Mutational analysis of an antibody Fv designed against a Bacillus DUF3846 protein

The starting design was an antibody Fv modelled against a DUF3846 domain-containing protein from the Bacillus cereus group. It sat across several strands of the target and their adjoining loops, with both variable domains in contact. All structures and effects described here were predicted, and none rests on a binding measurement.

Target sequence: MKIRIARLDQNQQQLQVVEVENKLEVFQKIVDGYIERVGITPKIDLWCNDEGLFREDLKLNVLILHKGEPFAYIKGNVYFASYDDEGNTTSLSDEQIQELQKKMNKVAVMSNGETALAIHVD

Starting design: VH: QITLKESGPTLVKPTQTLTLTCTFSGFSLDTSGIIVSWIRQPPGKALEWLASILSSDKKYNNPSLKSRLTVTKDTSKNQVVLTMTNMDPVDTATYYCARWNSSGVPPDDSNVWGQGTLVTVSS VL: DIQMTQSPSSLSTSVGDRVTITCRASQGIEISLAWYQQKPGKAPKLLIYAALFLQSGVASRFSGSGSGTDFTFTISSLQPEDVATYFCQQFQKAHFTFGQGTKLEIK

Modelled complex:
């Protein structure tokens, strides 16, 4: 069964909306490892590599800001998905994708000139 | 509340093997996205990282001490164990265990340190 | 190994003064740097995560800046309770390395 997710690869500056099989091995392949969840807004989660901080081949991709204060420093590819009342991963709606995009802006990471996306969480 | 406690001998003789145990309370070592590290501090000197073990059981040892160090994890006892062979008086230090995140997402209570245990190595 | 060089090794100044401590990495670490406070006989206390992120419950007079190889830790107005040794630590690699420390005293 396919679901609609948004992925953000570490080399890219825009969400890519894709349909994928709703299977753990598919999600693990996106992040290249085991997955860890970060709540963004009600019904929207970010998923990342659970050991990505210490992967030398992964680069800073996403900064998460809580109320304007830096919170999380995430390396590697991530994806966003919704969930149902039982916690099962489900498709993102068009409205959820728009809400997520509104929370994002490009920021400069001064190390070697690379940039990352900031996600603003209330 | 997450706490870490180091336990083991406080006095060892040169050439002996040191075994230290870090016991977790309020937290399960089965949790993903976690790294547990052993770090020591000789009296009046800088902190020195010794070894780490990840949730995935991947291990890292300080290259300058690599052959002397073994780190293991027992999730059923909620413990991480450090073994350090061939102790010498220069290894006299306070030994800490510490918990970190490995994903870049700090959970509540990330970067929790034990109180430390002083290990003296002398004849 | 990523070597962390901290400066100064000690500092004596007055209550209310601005304190600046620097840390230099031997190679680029982006913002993978932490700052700790350590009082005698105690474990280190994390003050600043990822070079910039003030930890919850830490006073706003503490701040961090920098990226790449050069990092700065600042106390905007020194208080008596800030007498301690301060360390930087890189976490770009799982092989953590620490600065040698700055012992901060009040005149």
């Amino acid at each position: 069964m396919k679901i609609r997710i948004a992925r953000l690869d570490q080399n890219q500056q825009q969400l890519q909306v894709v349909e994928v099989e709703n299977k753990l091995e598919v999600f693990q392949k996106i992040v290249d490892g085991y997955i860890e969840r970060v709540g963004i807004t009600p019904k929207i989660d970010l998923w990342c590599n659970d050991e990505g901080l210490f992967r030398e081949d992964l680069k800073l991709n996403v900064l998460i800001l809580h109320k304007g204060e830096p919170f999380a420093y995430i390396k590697g590819n991530v994806y966003f998905a919704s969930y149902d009342d039982e916690g099962n991963t489900t498709s993102l709606s068009d409205e959820q994708i728009q809400e997520l995009q509104k929370k994002m802006n490009k920021v400069a990471v001064m190390s070697n000139g690379e940039t990352a996306l900031a996600i603003h969480v209330d | 509340q997450i706490t870490l406690k180091e336990s083991g001998p406080t006095l060892v003789k040169p050439t002996q093997t040191l075994t230290l145990t870090c016991t977790f309370s309020g937290f399960s070592l089965d949790t993903s996205g976690i790294i547990v590290s052993w770090i020591r501090q000789p009296p009046g000197k800088a902190l020195e990282w010794l070894a780490s073990i990840l949730s995935s059981d991947k291990k890292y040892n300080n290259p300058s001490l690599k052959s002397r160090l073994t780190v293991t994890k027992d999730t059923s006892k909620n413990q991480v164990v450090l073994t350090m062979t061939n102790m010498d008086p220069v290894d006299t230090a306070t030994y800490y265990c510490a918990r970190w995140n490995s994903s870049g997402v700090p959970p509540d209570d990330s970067n929790v340190w034990g109180q430390g245990t002083l290990v003296t190595v002398s004849s | 190994d990523i070597q962390m060089t901290q400066s100064p090794s000690s500092l004596s100044t007055s209550v209310g003064d601005r304190v600046t401590i620097t840390c230099r990495a031997s190679q680029g670490i982006e913002i993978s740097l932490a700052w700790y406070q350590q009082k005698p006989g105690k474990a280190p206390k994390l003050l600043i995560y990822a070079a910039l992120f003030l930890q919850s419950g830490v006073a706003s007079r503490f701040s961090g800046s920098g990226s790449g190889t050069d990092f700065t830790f600042t106390i905007s107005s020194l208080q008596p309770e800030d007498v301690a040794t301060y360390f930087c630590q890189q976490f770009q690699k799982a092989h953590f390395t620490f600065g040698q420390g700055t012992k901060l005293e009040i005149k």

Heavy- and light-chain residues carry the prefixes H: and L:, and residues without a prefix belong to the target. Numbering is sequential along each chain and follows no antibody scheme.

In the starting model, CDR-H3 ran from the target loop spanning D50 to F54 to the strand bearing F71 and Y73. Main-chain hydrogen bonds joined H:S102 to G52 and L53, H:S103 to D50, and H:G104 to Y73, while H:V105 lay against V38 and I74. H:I35 and L:F96 flanked F54, and CDR-H2 met E51. CDR-L1 gathered around Y73, L:F53 covered P70 to A72, and CDR-L3 reached L53, E56 and K75.

The first variant, H:S55R+H:P106N, was predicted to improve binding and became the running best. In CDR-H2, H:S55 had only grazed E51, whereas the arginine lay against Y34, formed salt bridges with D50 and E51, and hydrogen-bonded to E51 through its backbone. In CDR-H3, H:P106 had rested on F71 and A72, and the asparagine made a main-chain hydrogen bond with F71. Proline has no amide hydrogen, so its replacement plausibly let the loop pair further along the target strand. This variant alone could not apportion the gain between the mutations.

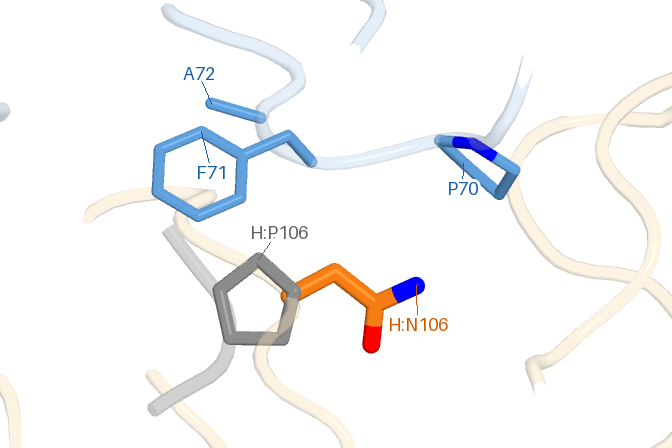
H:P106N beside P70, F71 and A72, with the old side chain in gray, the new one in orange and target residues in blue. Each close-up shows one of several predicted models, with close polar atoms joined by dashes; only those that persist from model to model count as bonds in the text.

The reversion H:R55S left computed binding about the same, and the running best kept its arginine. The serine gave up the salt bridges to D50 and E51 and the contact with Y34. Because this variant differed from the start only by H:P106N, it pointed to that mutation as the main source of the earlier gain. The salt bridges may have repaid little more than the cost of removing water from the charges.

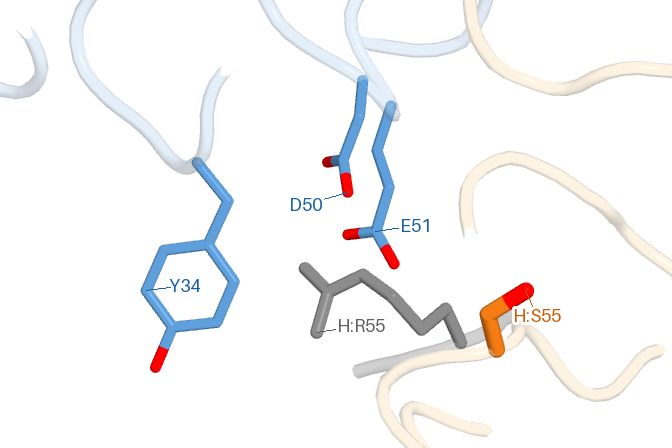
H:R55S with target residues Y34, D50 and E51.

H:G33H, in CDR-H1, scored about level with the running best and was not adopted. The glycine backbone had hydrogen-bonded to E36 and D50; the histidine lay against both and hydrogen-bonded to D50. Nearby, H:R55 lost its bonds to E51 and its contact with Y34, so the added side chain appeared to exchange one set of interactions for another of similar worth.

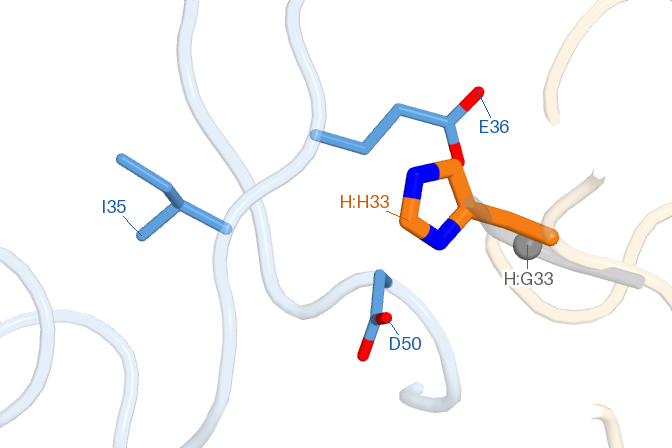
H:G33H with target residues I35, E36 and D50.

H:S32M+H:S102Q was expected to be a weaker binder than the running best. Methionine in CDR-H1 still touched E36 but lacked the hydrogen bond the serine had made to it. Glutamine in CDR-H3 found hydrogen bonds to E36 and the backbone of N49, D50 and L53, but the main-chain pairing with G52 and L53 disappeared, as did that of H:S103 with D50. The new bonds may have been a poor substitute for this close backbone fit, although neither mutation was tested alone.

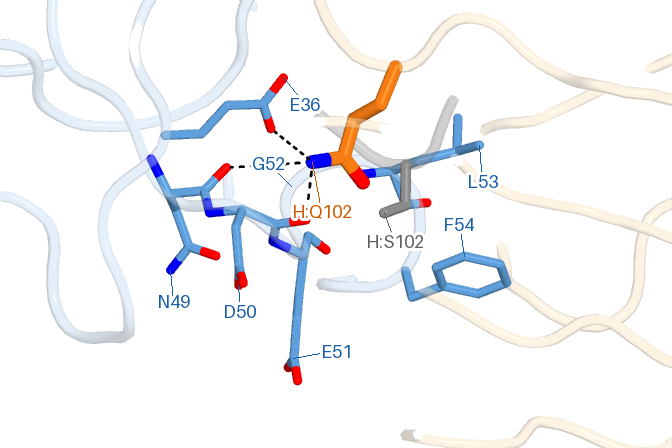
H:S102Q with E36 and the target segment from N49 to F54.

With H:I35F, in CDR-H1, computed binding went down. Both side chains contacted F54, and in the variant H:L54 and H:Y60 also closed against it. However, H:G33 lost its bond to E36 and L:Y49 left Y73. The larger ring may have crowded the space around F54 and disturbed the fit elsewhere.

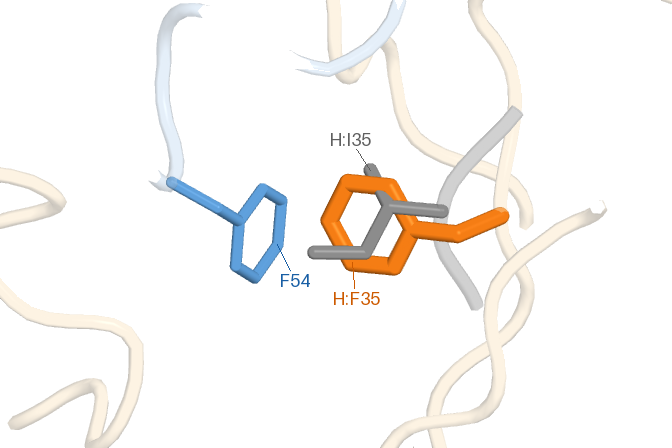
H:I35F beside target residue F54.

L:I31L, in CDR-L1, gave a predicted gain and was carried forward in the new running best. The isoleucine had contacted Y73 and V109, while the leucine kept Y73 and reached L63 instead. CDR-L2 also engaged more fully, with L:A50 and L:L52 meeting P70 and L:F53 meeting H66, although L:Y49 and L:F91 left Y73. Moving the side-chain branch one carbon outward probably let the light chain settle better on this largely nonpolar patch.

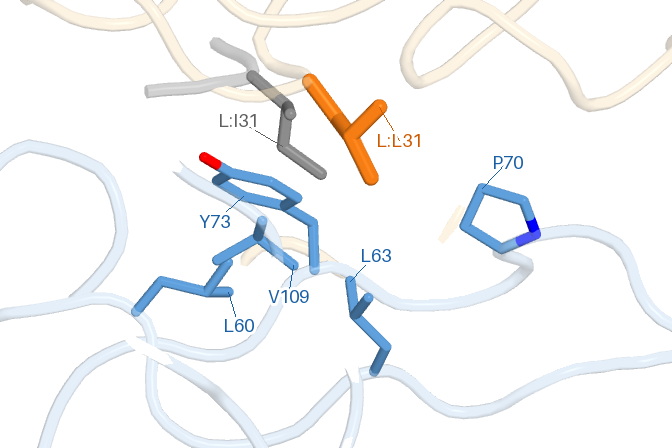
L:I31L among target residues L60, L63, P70, Y73 and V109.

H:S56T+L:S32D scored below the new running best. The threonine in CDR-H2 kept a side-chain hydrogen bond to E51 and touched Y34, but lost the backbone bond to E51. The aspartate in CDR-L1 preserved the interactions with Y73 and added a salt bridge to K75. Meanwhile, other heavy-chain bonds to E36, D50 and E51 were lost. These losses, or the cost of partly burying a carboxylate, could have outweighed the new ion pair; the mutations were not separated.

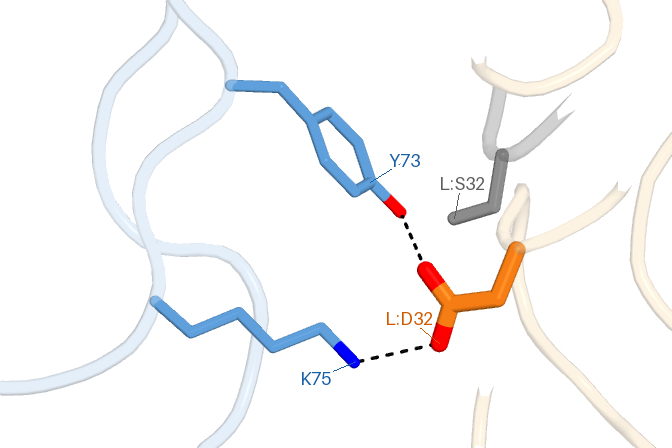
L:S32D with target residues Y73 and K75.

L:F53I, in CDR-L2, was predicted to impair binding. The phenylalanine had spread across H66, E69, P70 and F71, whereas the isoleucine reached only P70 and F71. The contacts of L:L31 with L63 and of L:A50 with P70 also lapsed. This strand surface seemed to suit a broad, flat ring better than a smaller branched side chain.

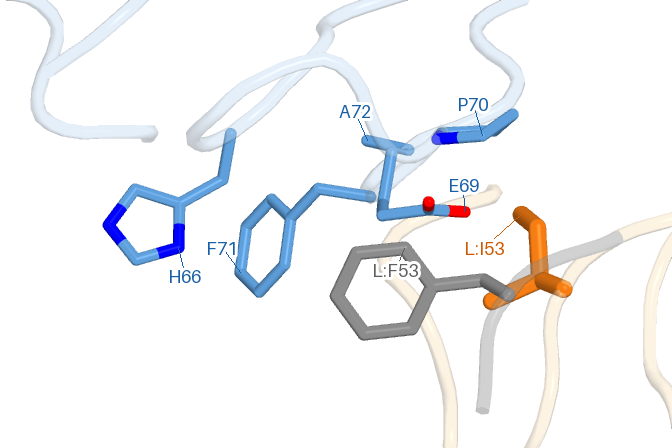
L:F53I with target residues H66, E69, P70, F71 and A72.

H:L29I, in CDR-H1, brought a predicted loss. Neither residue made a lasting contact with the target, so direct interactions did not explain the result. Some light-chain contacts changed, including loss of the L:E30 hydrogen bond to Y73, which could reflect an indirect effect of altered packing within the antibody.

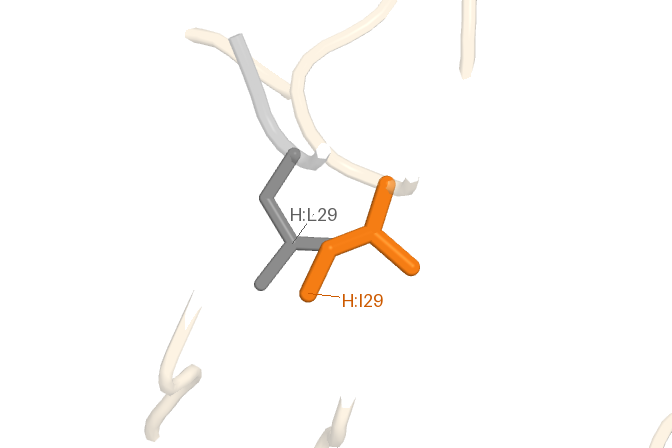
H:L29I, with no target residue near enough to be drawn.

Computed binding fell with L:E30L+L:S32L. Both original CDR-L1 residues had hydrogen-bonded to Y73, and L:E30 had also rested on L60 and M110. Both leucines touched Y73 without bonding to it, and L:L30 contacted M110 and N112. Elsewhere, H:K58 came close to the like-charged target residue R55. The result suggested that Y73 benefits from polar partners as well as nonpolar cover, though the share of each mutation remained unknown.

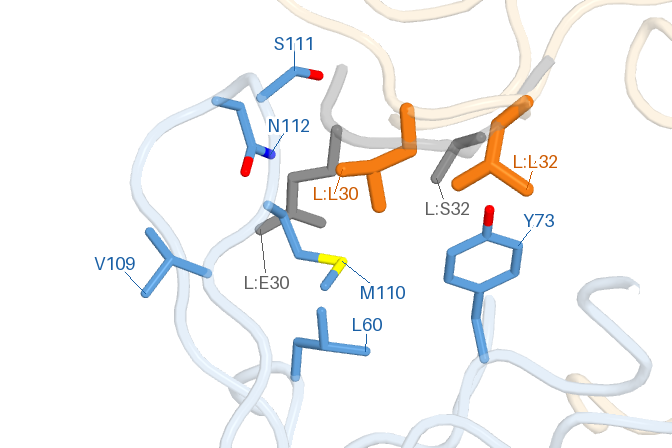
L:E30L+L:S32L with L60, Y73 and the target segment from V109 to N112.

H:G104K, in CDR-H3, scored far below the running best. The glycine had paired its main chain with that of Y73. The lysine instead hydrogen-bonded to the backbone of R37, the antibody shifted on the target, and CDR-H1 lost bonds to E36 and D50. The original arrangement probably had no room for a long side chain, or required a backbone conformation that glycine adopts most easily.

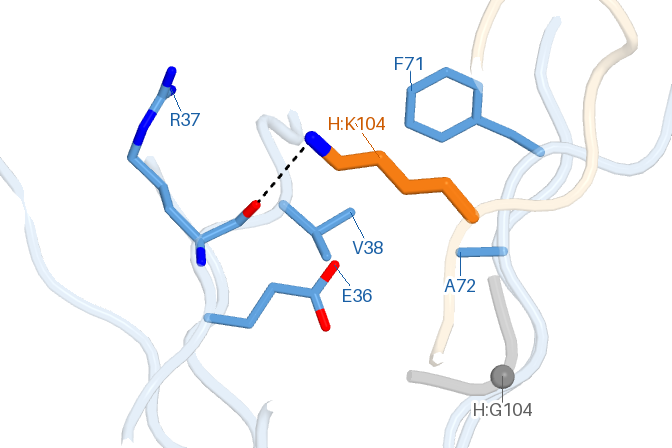
H:G104K near E36, R37, V38, F71 and A72, with the old binder superimposed on the new pose.

H:S103P, at the neighbouring position, produced a large predicted loss. The serine had hydrogen-bonded to E36 and paired its main chain with D50. Proline, which has neither a hydroxyl nor an amide hydrogen, lay against C48 and I74 instead. The antibody again changed position, and H:R55 lost its salt bridge to D50, consistent with the serine helping to anchor the loop at the acidic patch.

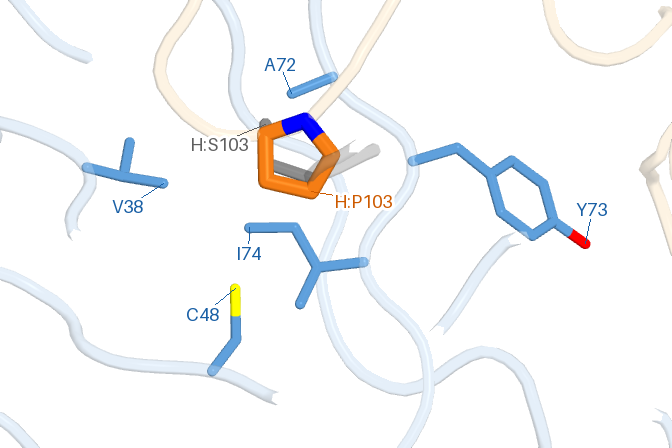
H:S103P near V38, C48, A72, Y73 and I74, with the old binder superimposed on the new pose.

H:G104M+H:N106S was expected to be a much weaker binder. The main-chain bonds to Y73 and F71 both vanished: the methionine only brushed F71 and A72, and the serine had no persistent target contact. CDR-H3 thus lost its pairing with the strand. The H:G104K result made the removal of glycine a likely cause, but a contribution from H:N106S could not be excluded.

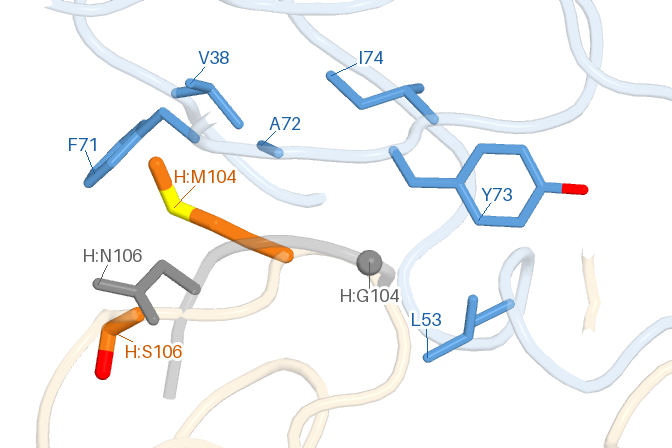
H:G104M+H:N106S with V38, L53 and the target segment from F71 to I74.

H:S103I was predicted to impair binding severely. The isoleucine lay against E36, C48 and D50 but made neither the serine's hydrogen bond to E36 nor its main-chain bond to D50, and H:G33 lost its bonds to both acids. Since isoleucine retains an amide hydrogen, proline's unusual backbone could not account for both losses at this position. A need for a small, polar side chain beside the carboxylates fitted both.

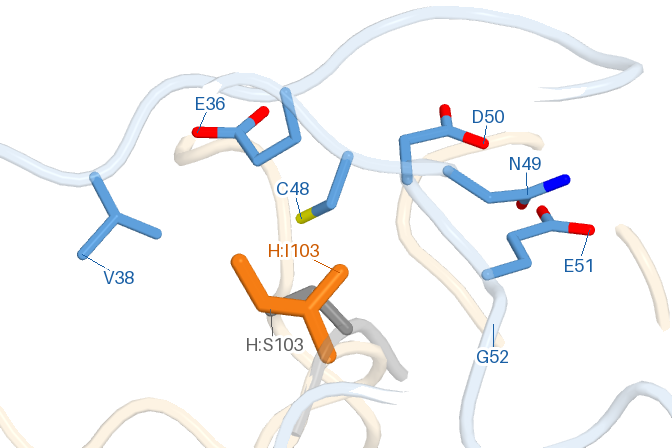
H:S103I with E36, V38 and the target segment from C48 to G52.

The best design overall was H:S55R+H:P106N+L:I31L. It scored far above the starting design, and its interface was predicted with confidence.

Final design: VH: QITLKESGPTLVKPTQTLTLTCTFSGFSLDTSGIIVSWIRQPPGKALEWLASILRSDKKYNNPSLKSRLTVTKDTSKNQVVLTMTNMDPVDTATYYCARWNSSGVNPDDSNVWGQGTLVTVSS VL: DIQMTQSPSSLSTSVGDRVTITCRASQGIELSLAWYQQKPGKAPKLLIYAALFLQSGVASRFSGSGSGTDFTFTISSLQPEDVATYFCQQFQKAHFTFGQGTKLEIK

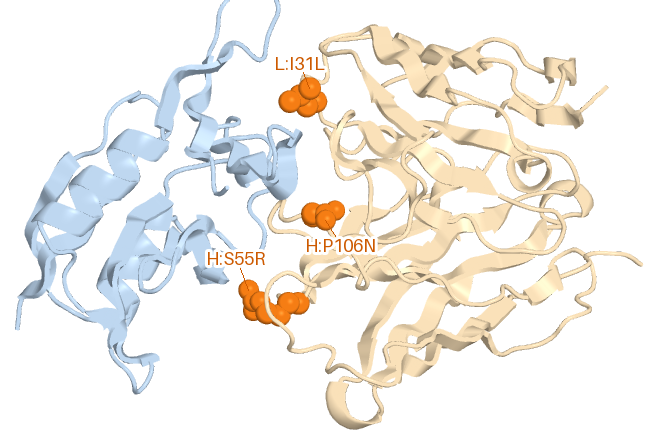
The final complex, with the target in pale blue, the binder in pale orange and the side chains introduced by H:S55R+H:P106N+L:I31L as orange spheres.

Taken together, the predictions favored a CDR-H3 whose backbone paired with both the D50 to L53 loop and the F71 to Y73 strand. This was best served by serine at H:103, glycine at H:104, asparagine in place of proline at H:106 and, less certainly, serine at H:102. On the light chain they favored leucine at L:31 against L63 and Y73, an aromatic ring at L:53 over the surface around P70, and probably the hydrogen-bonding pair L:E30 and L:S32 beside Y73. Isoleucine was preferred to phenylalanine at H:35 against F54, and leucine to isoleucine at H:29, away from the target. H:33 and H:55 tolerated the alternatives tried, and added salt bridges brought no evident predicted benefit. The changes most strongly disfavored were those placing a bulky side chain or proline at H:103, or a long side chain at H:104, where the antibody and target backbones met.